The target, a halobacterial output domain-containing protein from Halorientalis (possibly a single domain of it): MTPPDDREVAYDAETGTYRTSYDPSTQNPSIRVLEAVGAVRDAEPTTLDPLDEYVDPDALDHVFGPTTEKSGVHGSLSFNYEGLLVVVHSDGEIELREQV

The starting binder, a nanobody of 126 residues: QVQLQESGGGLVQAGGSLRLSCAASGRTISDFQMGWYRQAPGKEREFVATILGDGSTDYADSVKGRFTISRDNAKNTVYLQMNSLKPEDTAVYYCAAHDISRGALLHNDPESYDYWGQGTQVTVSS

The site centers on the target strand S76 to N80, with the loop residues H74 and G75 just before it. Nearby lie hydrophobic V55 and F64, and further strand residues including L85, V87, H89, E95 and R97. The nanobody's CDR3 pairs backbone to backbone with target S76 and S78, while its CDR2 reaches target R97. Numbering is sequential along each chain and follows no antibody scheme.

All structures here are computer models, and every effect on binding is predicted from them, not measured. Each variant is made from the reference, the best design so far, and its mutations are kept only if it ranks higher.

We begin with H107→R in CDR3. The histidine rests against target S76, pairs with its backbone and hydrogen-bonds to S78. The variant ranks lower than the starting design. No reliable pose emerges, so we can only infer that a long, charged arginine suits this strand less than a compact polar ring does.

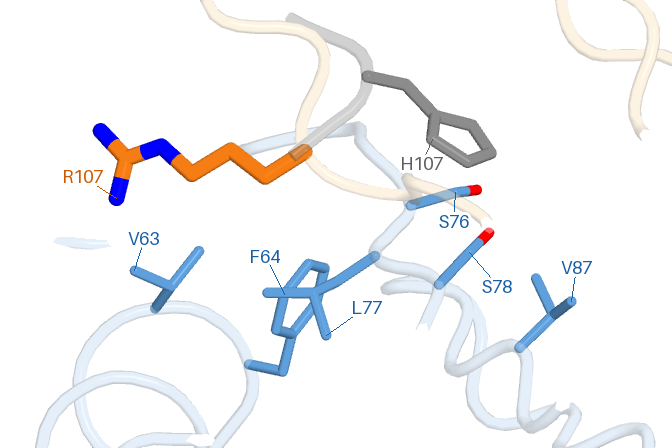
H107→R overlaid on the reference pose near target S76, L77 and S78, with the old side chain gray, the new one orange and target residues blue. Here and below, any dashes link polar atoms that lie close in one sampled model; the text goes by what most predictions agree on, which may be fewer bonds.

H107→I puts a branched hydrocarbon in the same place, beside target S76 and S78. It is predicted to bind more weakly, and its placement is uncertain. Isoleucine has no polar side-chain atoms, so losing the hydrogen bond to S78 may contribute.

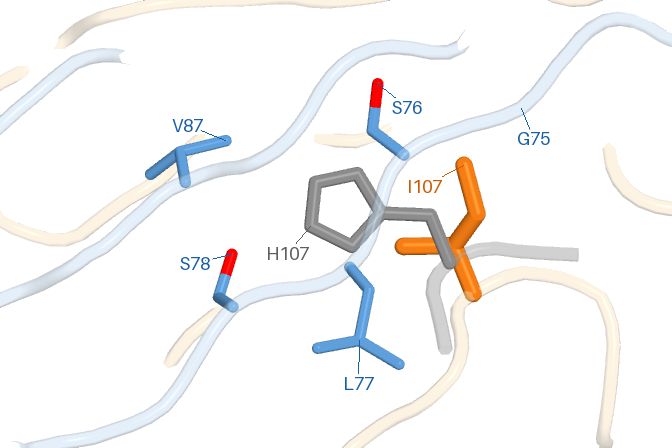
H107→I superimposed on the reference pose, with target S76, S78 and V87.

In CDR2, D58→Y replaces an aspartate that hydrogen-bonds to target S76. This is predicted to boost binding, and the variant becomes the reference. The tyrosine lies against target V87 and H89 and hydrogen-bonds to E95 and R97, while binder L52 gains contact with target L85. The ring probably covers surface that aspartate cannot, with its hydroxyl serving the charged residues beyond.

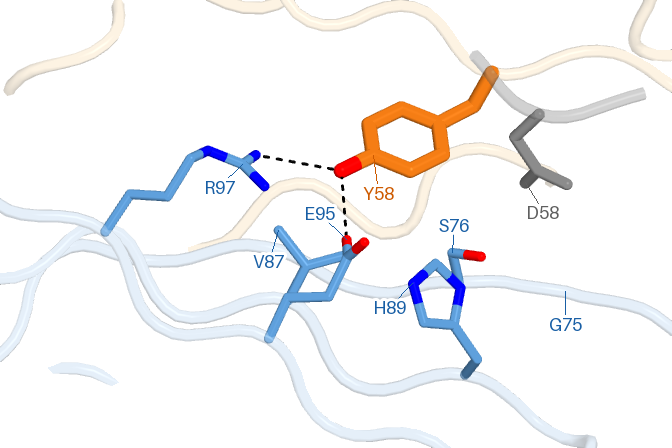
D58→Y among target S76, V87, H89, E95 and R97.

D54→W/L105→Q alters two loops. In CDR2, D54 forms a salt bridge with target R97; in CDR3, L105 pairs with the backbone of target S78. The variant ranks far lower and has no dependable pose. Tryptophan cannot keep the salt bridge, but either mutation could be responsible.

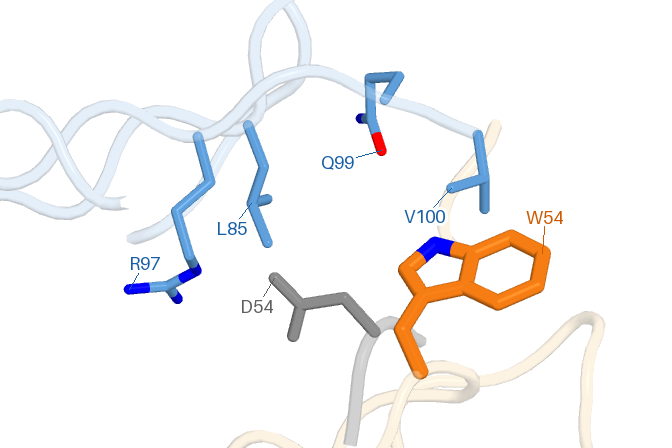
D54→W on the reference pose, near target L85, R97 and Q99.

L106→G removes the CDR3 side chain that nestles against target F64 and L77. Predicted binding is greatly diminished. Although the new contacts cannot be assigned, glycine would likely leave this hydrophobic patch uncovered and make the paired stretch of CDR3 floppier.

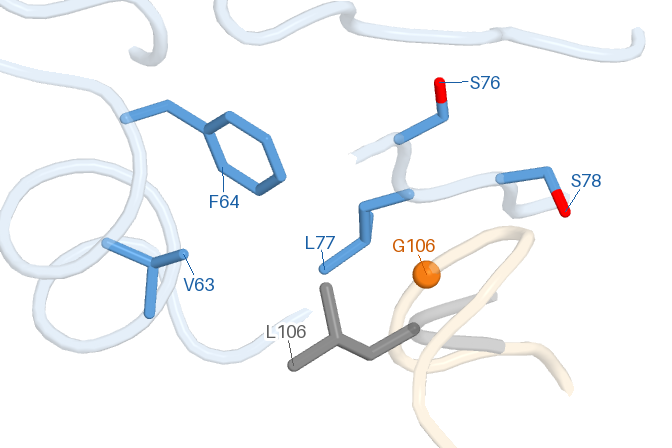
L106→G overlaid on the reference pose beside target V63, F64 and L77.

Next comes Y58→N/A104→K. Binder Y58 spans target V87, H89, E95 and R97, and A104 in CDR3 sits against target V55 and L77. Together the mutations are predicted to be very harmful, and the model finds no convincing arrangement. Losing the ring and pushing a charge toward a hydrophobic spot are both plausible causes.

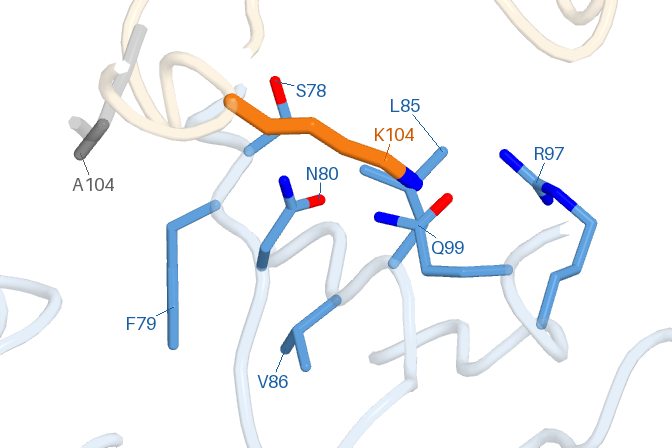
A104→K placed on the reference pose, with target S78, F79, N80 and L85.

D54→Y changes only the binder aspartate that pairs with target R97. It ranks far below the reference. The nanobody adopts a different pose, in which the new tyrosine merely grazes target T15, R19 and E95. This suggests that the salt bridge helps hold CDR2 in place, or that a large ring does not fit there.

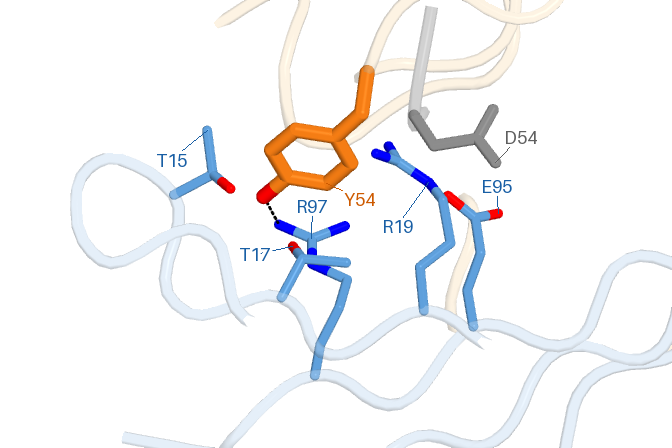
D54→Y with the reference binder laid onto the variant's pose, near target T15, R19, E95 and R97.

L105→V/H107→N changes the CDR3 residues whose backbones pair with target S78 and S76, respectively; the histidine also packs against both and hydrogen-bonds to S78. The variant is predicted to bind much more weakly, with no trustworthy pose. Both replacements could still make backbone bonds in principle, so side-chain shape probably matters at one or both positions.

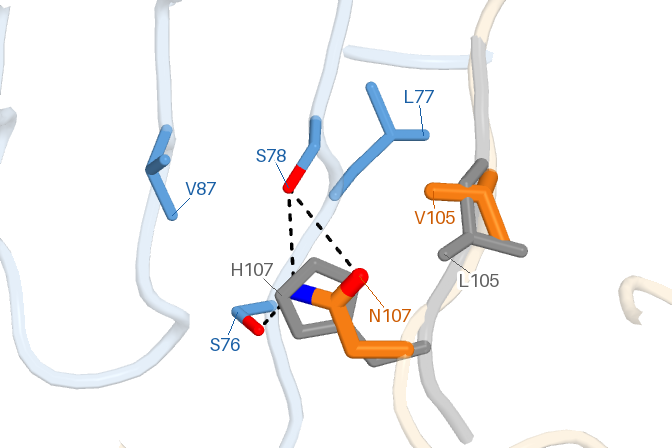
L105→V/H107→N beside target S76, L77, S78 and V87.

H107→T sets a small hydroxyl-bearing residue where the histidine meets target S76 and S78. The result is a much lower rank and an unresolved interface. Since arginine, isoleucine and threonine all fall short, the position appears to favor histidine's combination of a flat shape and hydrogen bonding.

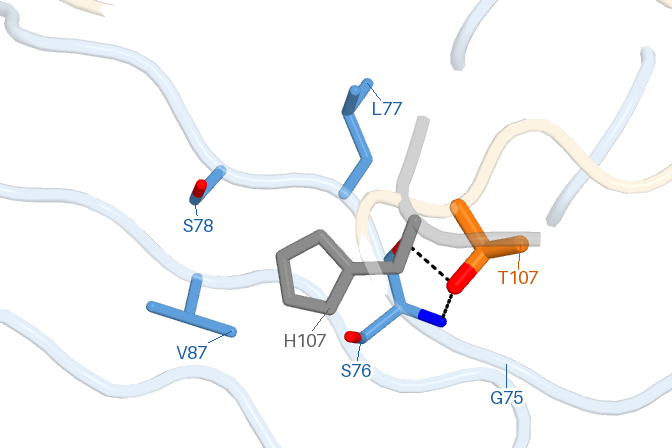
H107→T with target G75, S76, L77 and S78.

Consider S56→I/A104→G. In CDR2, S56 hydrogen-bonds to target R97, while the methyl group of binder A104 touches target V55 and L77. The pair is predicted to diminish binding sharply. No clear pose is available, and the cost of the lost hydroxyl cannot be separated from that of the lost methyl.

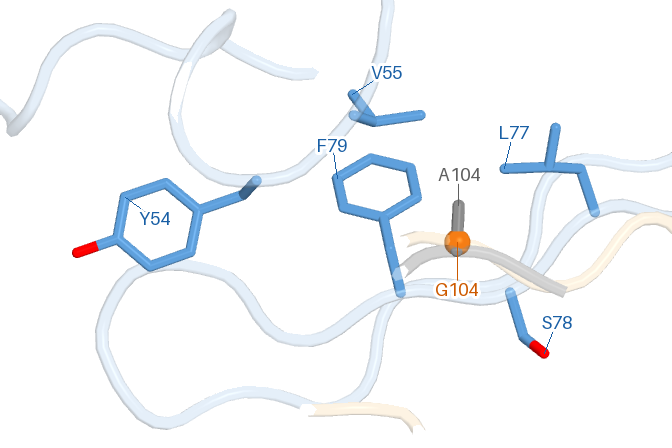
A104→G near target Y54, V55, L77 and F79.

N108→R replaces a CDR3 asparagine that lies against target G75 and hydrogen-bonds to the backbone of H74 and S76. This mutation is predicted to be very harmful, leaving the binder without a well-defined position. A short amide can bond to a backbone at close range, whereas arginine probably overshoots.

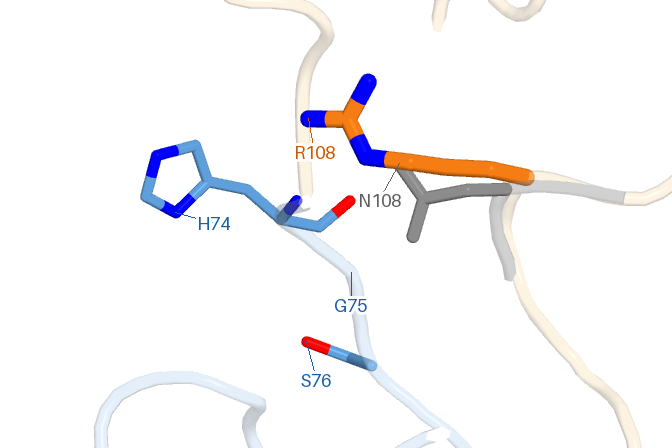
N108→R beside target H74, G75 and S76.

Y58→K exchanges the binder ring that contacts target V87, H89, E95 and R97 for a flexible, positive side chain. It ranks far lower, and its contacts are uncertain. Lysine might pair with target E95, but it would also approach positive R97, and it lacks the ring's broad packing face.

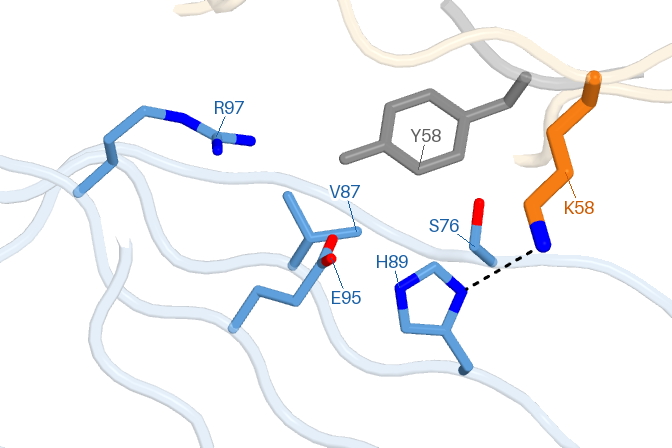
Y58→K among target V87, H89, E95 and R97.

I100→S shortens a CDR3 residue that packs against target S78, F79 and N80 in the starting design but only brushes N80 in the current reference. The variant is predicted to bind more tightly, so S100 joins Y58 in the reference. Serine likewise makes only glancing contact with N80, while binder D54 gains packing against target L85. The local contacts do not explain the gain; perhaps a small polar residue is easier to accommodate than an underused hydrophobic one.

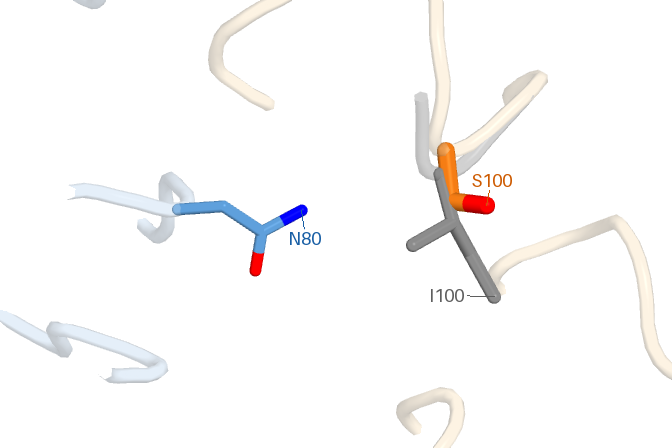
I100→S next to target N80.

In CDR1, Q33→L replaces a glutamine that just reaches target S78. It ranks lower. Leucine's contact with S78 is similarly faint, but binder H107 no longer packs against that residue. The cost may therefore be indirect, through the seating of CDR3.

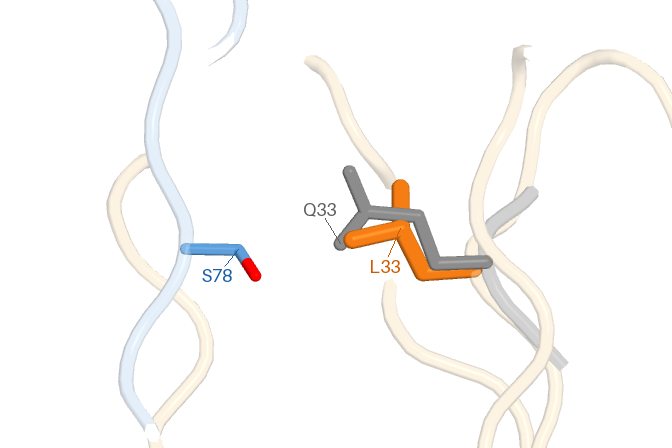
Q33→L next to target S78.

N108→V revisits the binder asparagine, which now touches target G75 and bonds to the backbone of S76. Much weaker binding is predicted, with no settled pose. Valine is compact but its side chain cannot hydrogen-bond. Taken with the arginine result, this suggests that both length and polarity matter here.

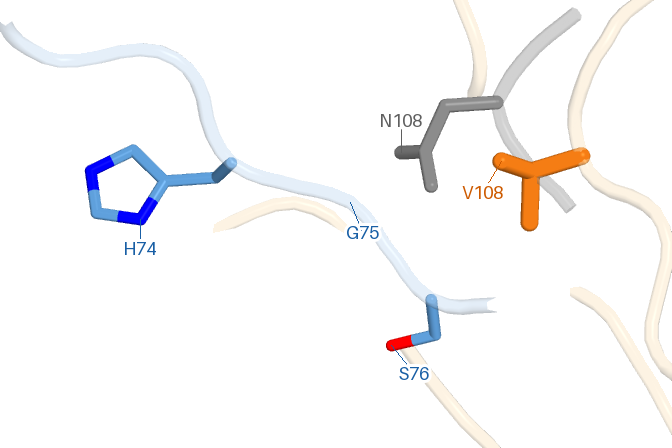
N108→V superimposed on the reference pose by target H74, G75 and S76.

A104→I/L105→V places two β-branched residues side by side in CDR3, where the alanine meets target V55 and L77 and the leucine pairs with the backbone of S78. The variant ranks far lower and cannot be placed reliably. Isoleucine may crowd the alanine's niche, but L105→V also appears in an earlier low-ranking pair and is not tested alone.

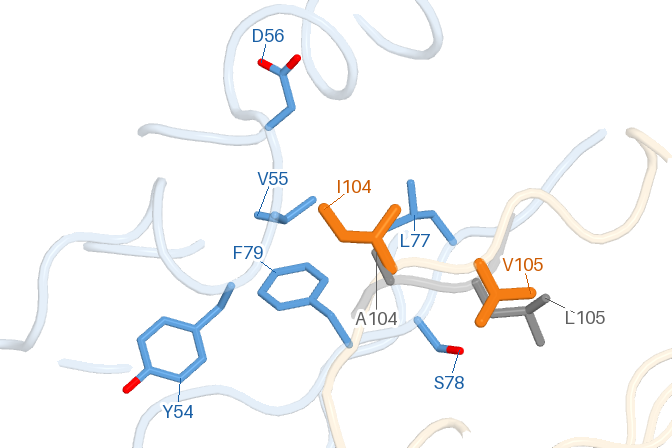
A104→I/L105→V on the reference pose, with target V55, L77, S78 and F79.

Q33→S/G53→Y combines a change in CDR1, where the glutamine skims target S78, with one in CDR2, where the glycine has no consistent target contact. It is predicted to bind much more tightly and becomes the reference. Binder S33 makes no lasting contact, while Y53 hydrogen-bonds to target N80 and packs against N80 and L85. The added ring is an attractive explanation, although neither mutation is tested alone and the smaller residue at 33 may also help.

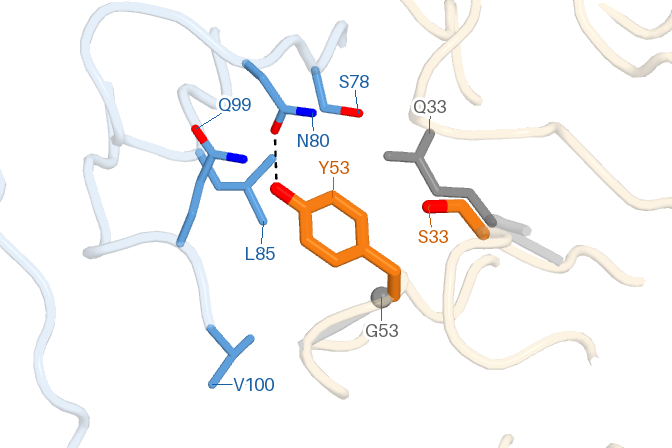
Q33→S/G53→Y near target S78, N80 and L85.

The best design overall carries Q33→S/G53→Y/D58→Y/I100→S. It ranks far higher than the start, and its interface is modelled with confidence.

Its sequence: QVQLQESGGGLVQAGGSLRLSCAASGRTISDFSMGWYRQAPGKEREFVATILYDGSTYYADSVKGRFTISRDNAKNTVYLQMNSLKPEDTAVYYCAAHDSSRGALLHNDPESYDYWGQGTQVTVSS

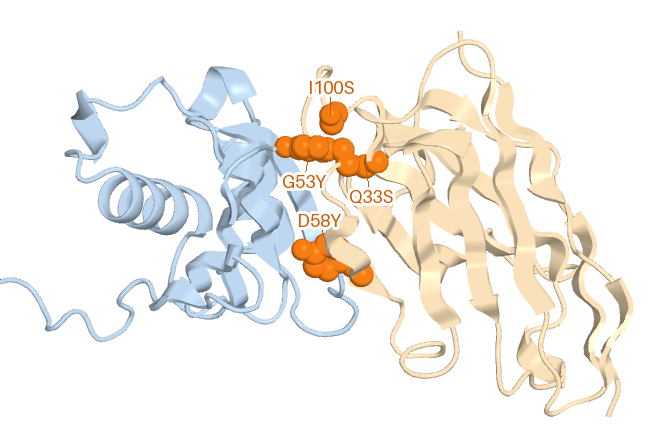
The whole final complex, with the target pale blue, the binder pale orange and the side chains that differ from the start as orange spheres.

For this target, the predictions favor a CDR3 that pairs with the S76 to S78 strand through the backbones of binder L105 and H107, with closely fitted side chains around them. These are a small alanine at 104 against target V55 and L77, a hydrophobic leucine at 106 against target F64 and L77, histidine at 107 over target S76 and S78, and asparagine at 108 for the target backbone. At binder position 100, serine is preferred to isoleucine, and in the final model its backbone hydrogen-bonds to target N80.

In CDR2, the predictions favor side chains that both pack and hydrogen-bond: tyrosine at 58 for target V87, H89, E95 and R97, and tyrosine at 53, accompanied by serine at 33 in CDR1, for target N80 and L85. Binder L52 adds packing on target L85, while binder D54 and S56 give target R97 an acidic partner and a hydroxyl.

The binder substitutions to avoid, by these predictions, are tyrosine at 54, lysine at 58, glycine at 106, leucine at 33, and replacements that give up the shape or hydrogen bonding of H107 and N108. Changes at 56, 104 and 105 also look risky, though that evidence comes only from paired mutations.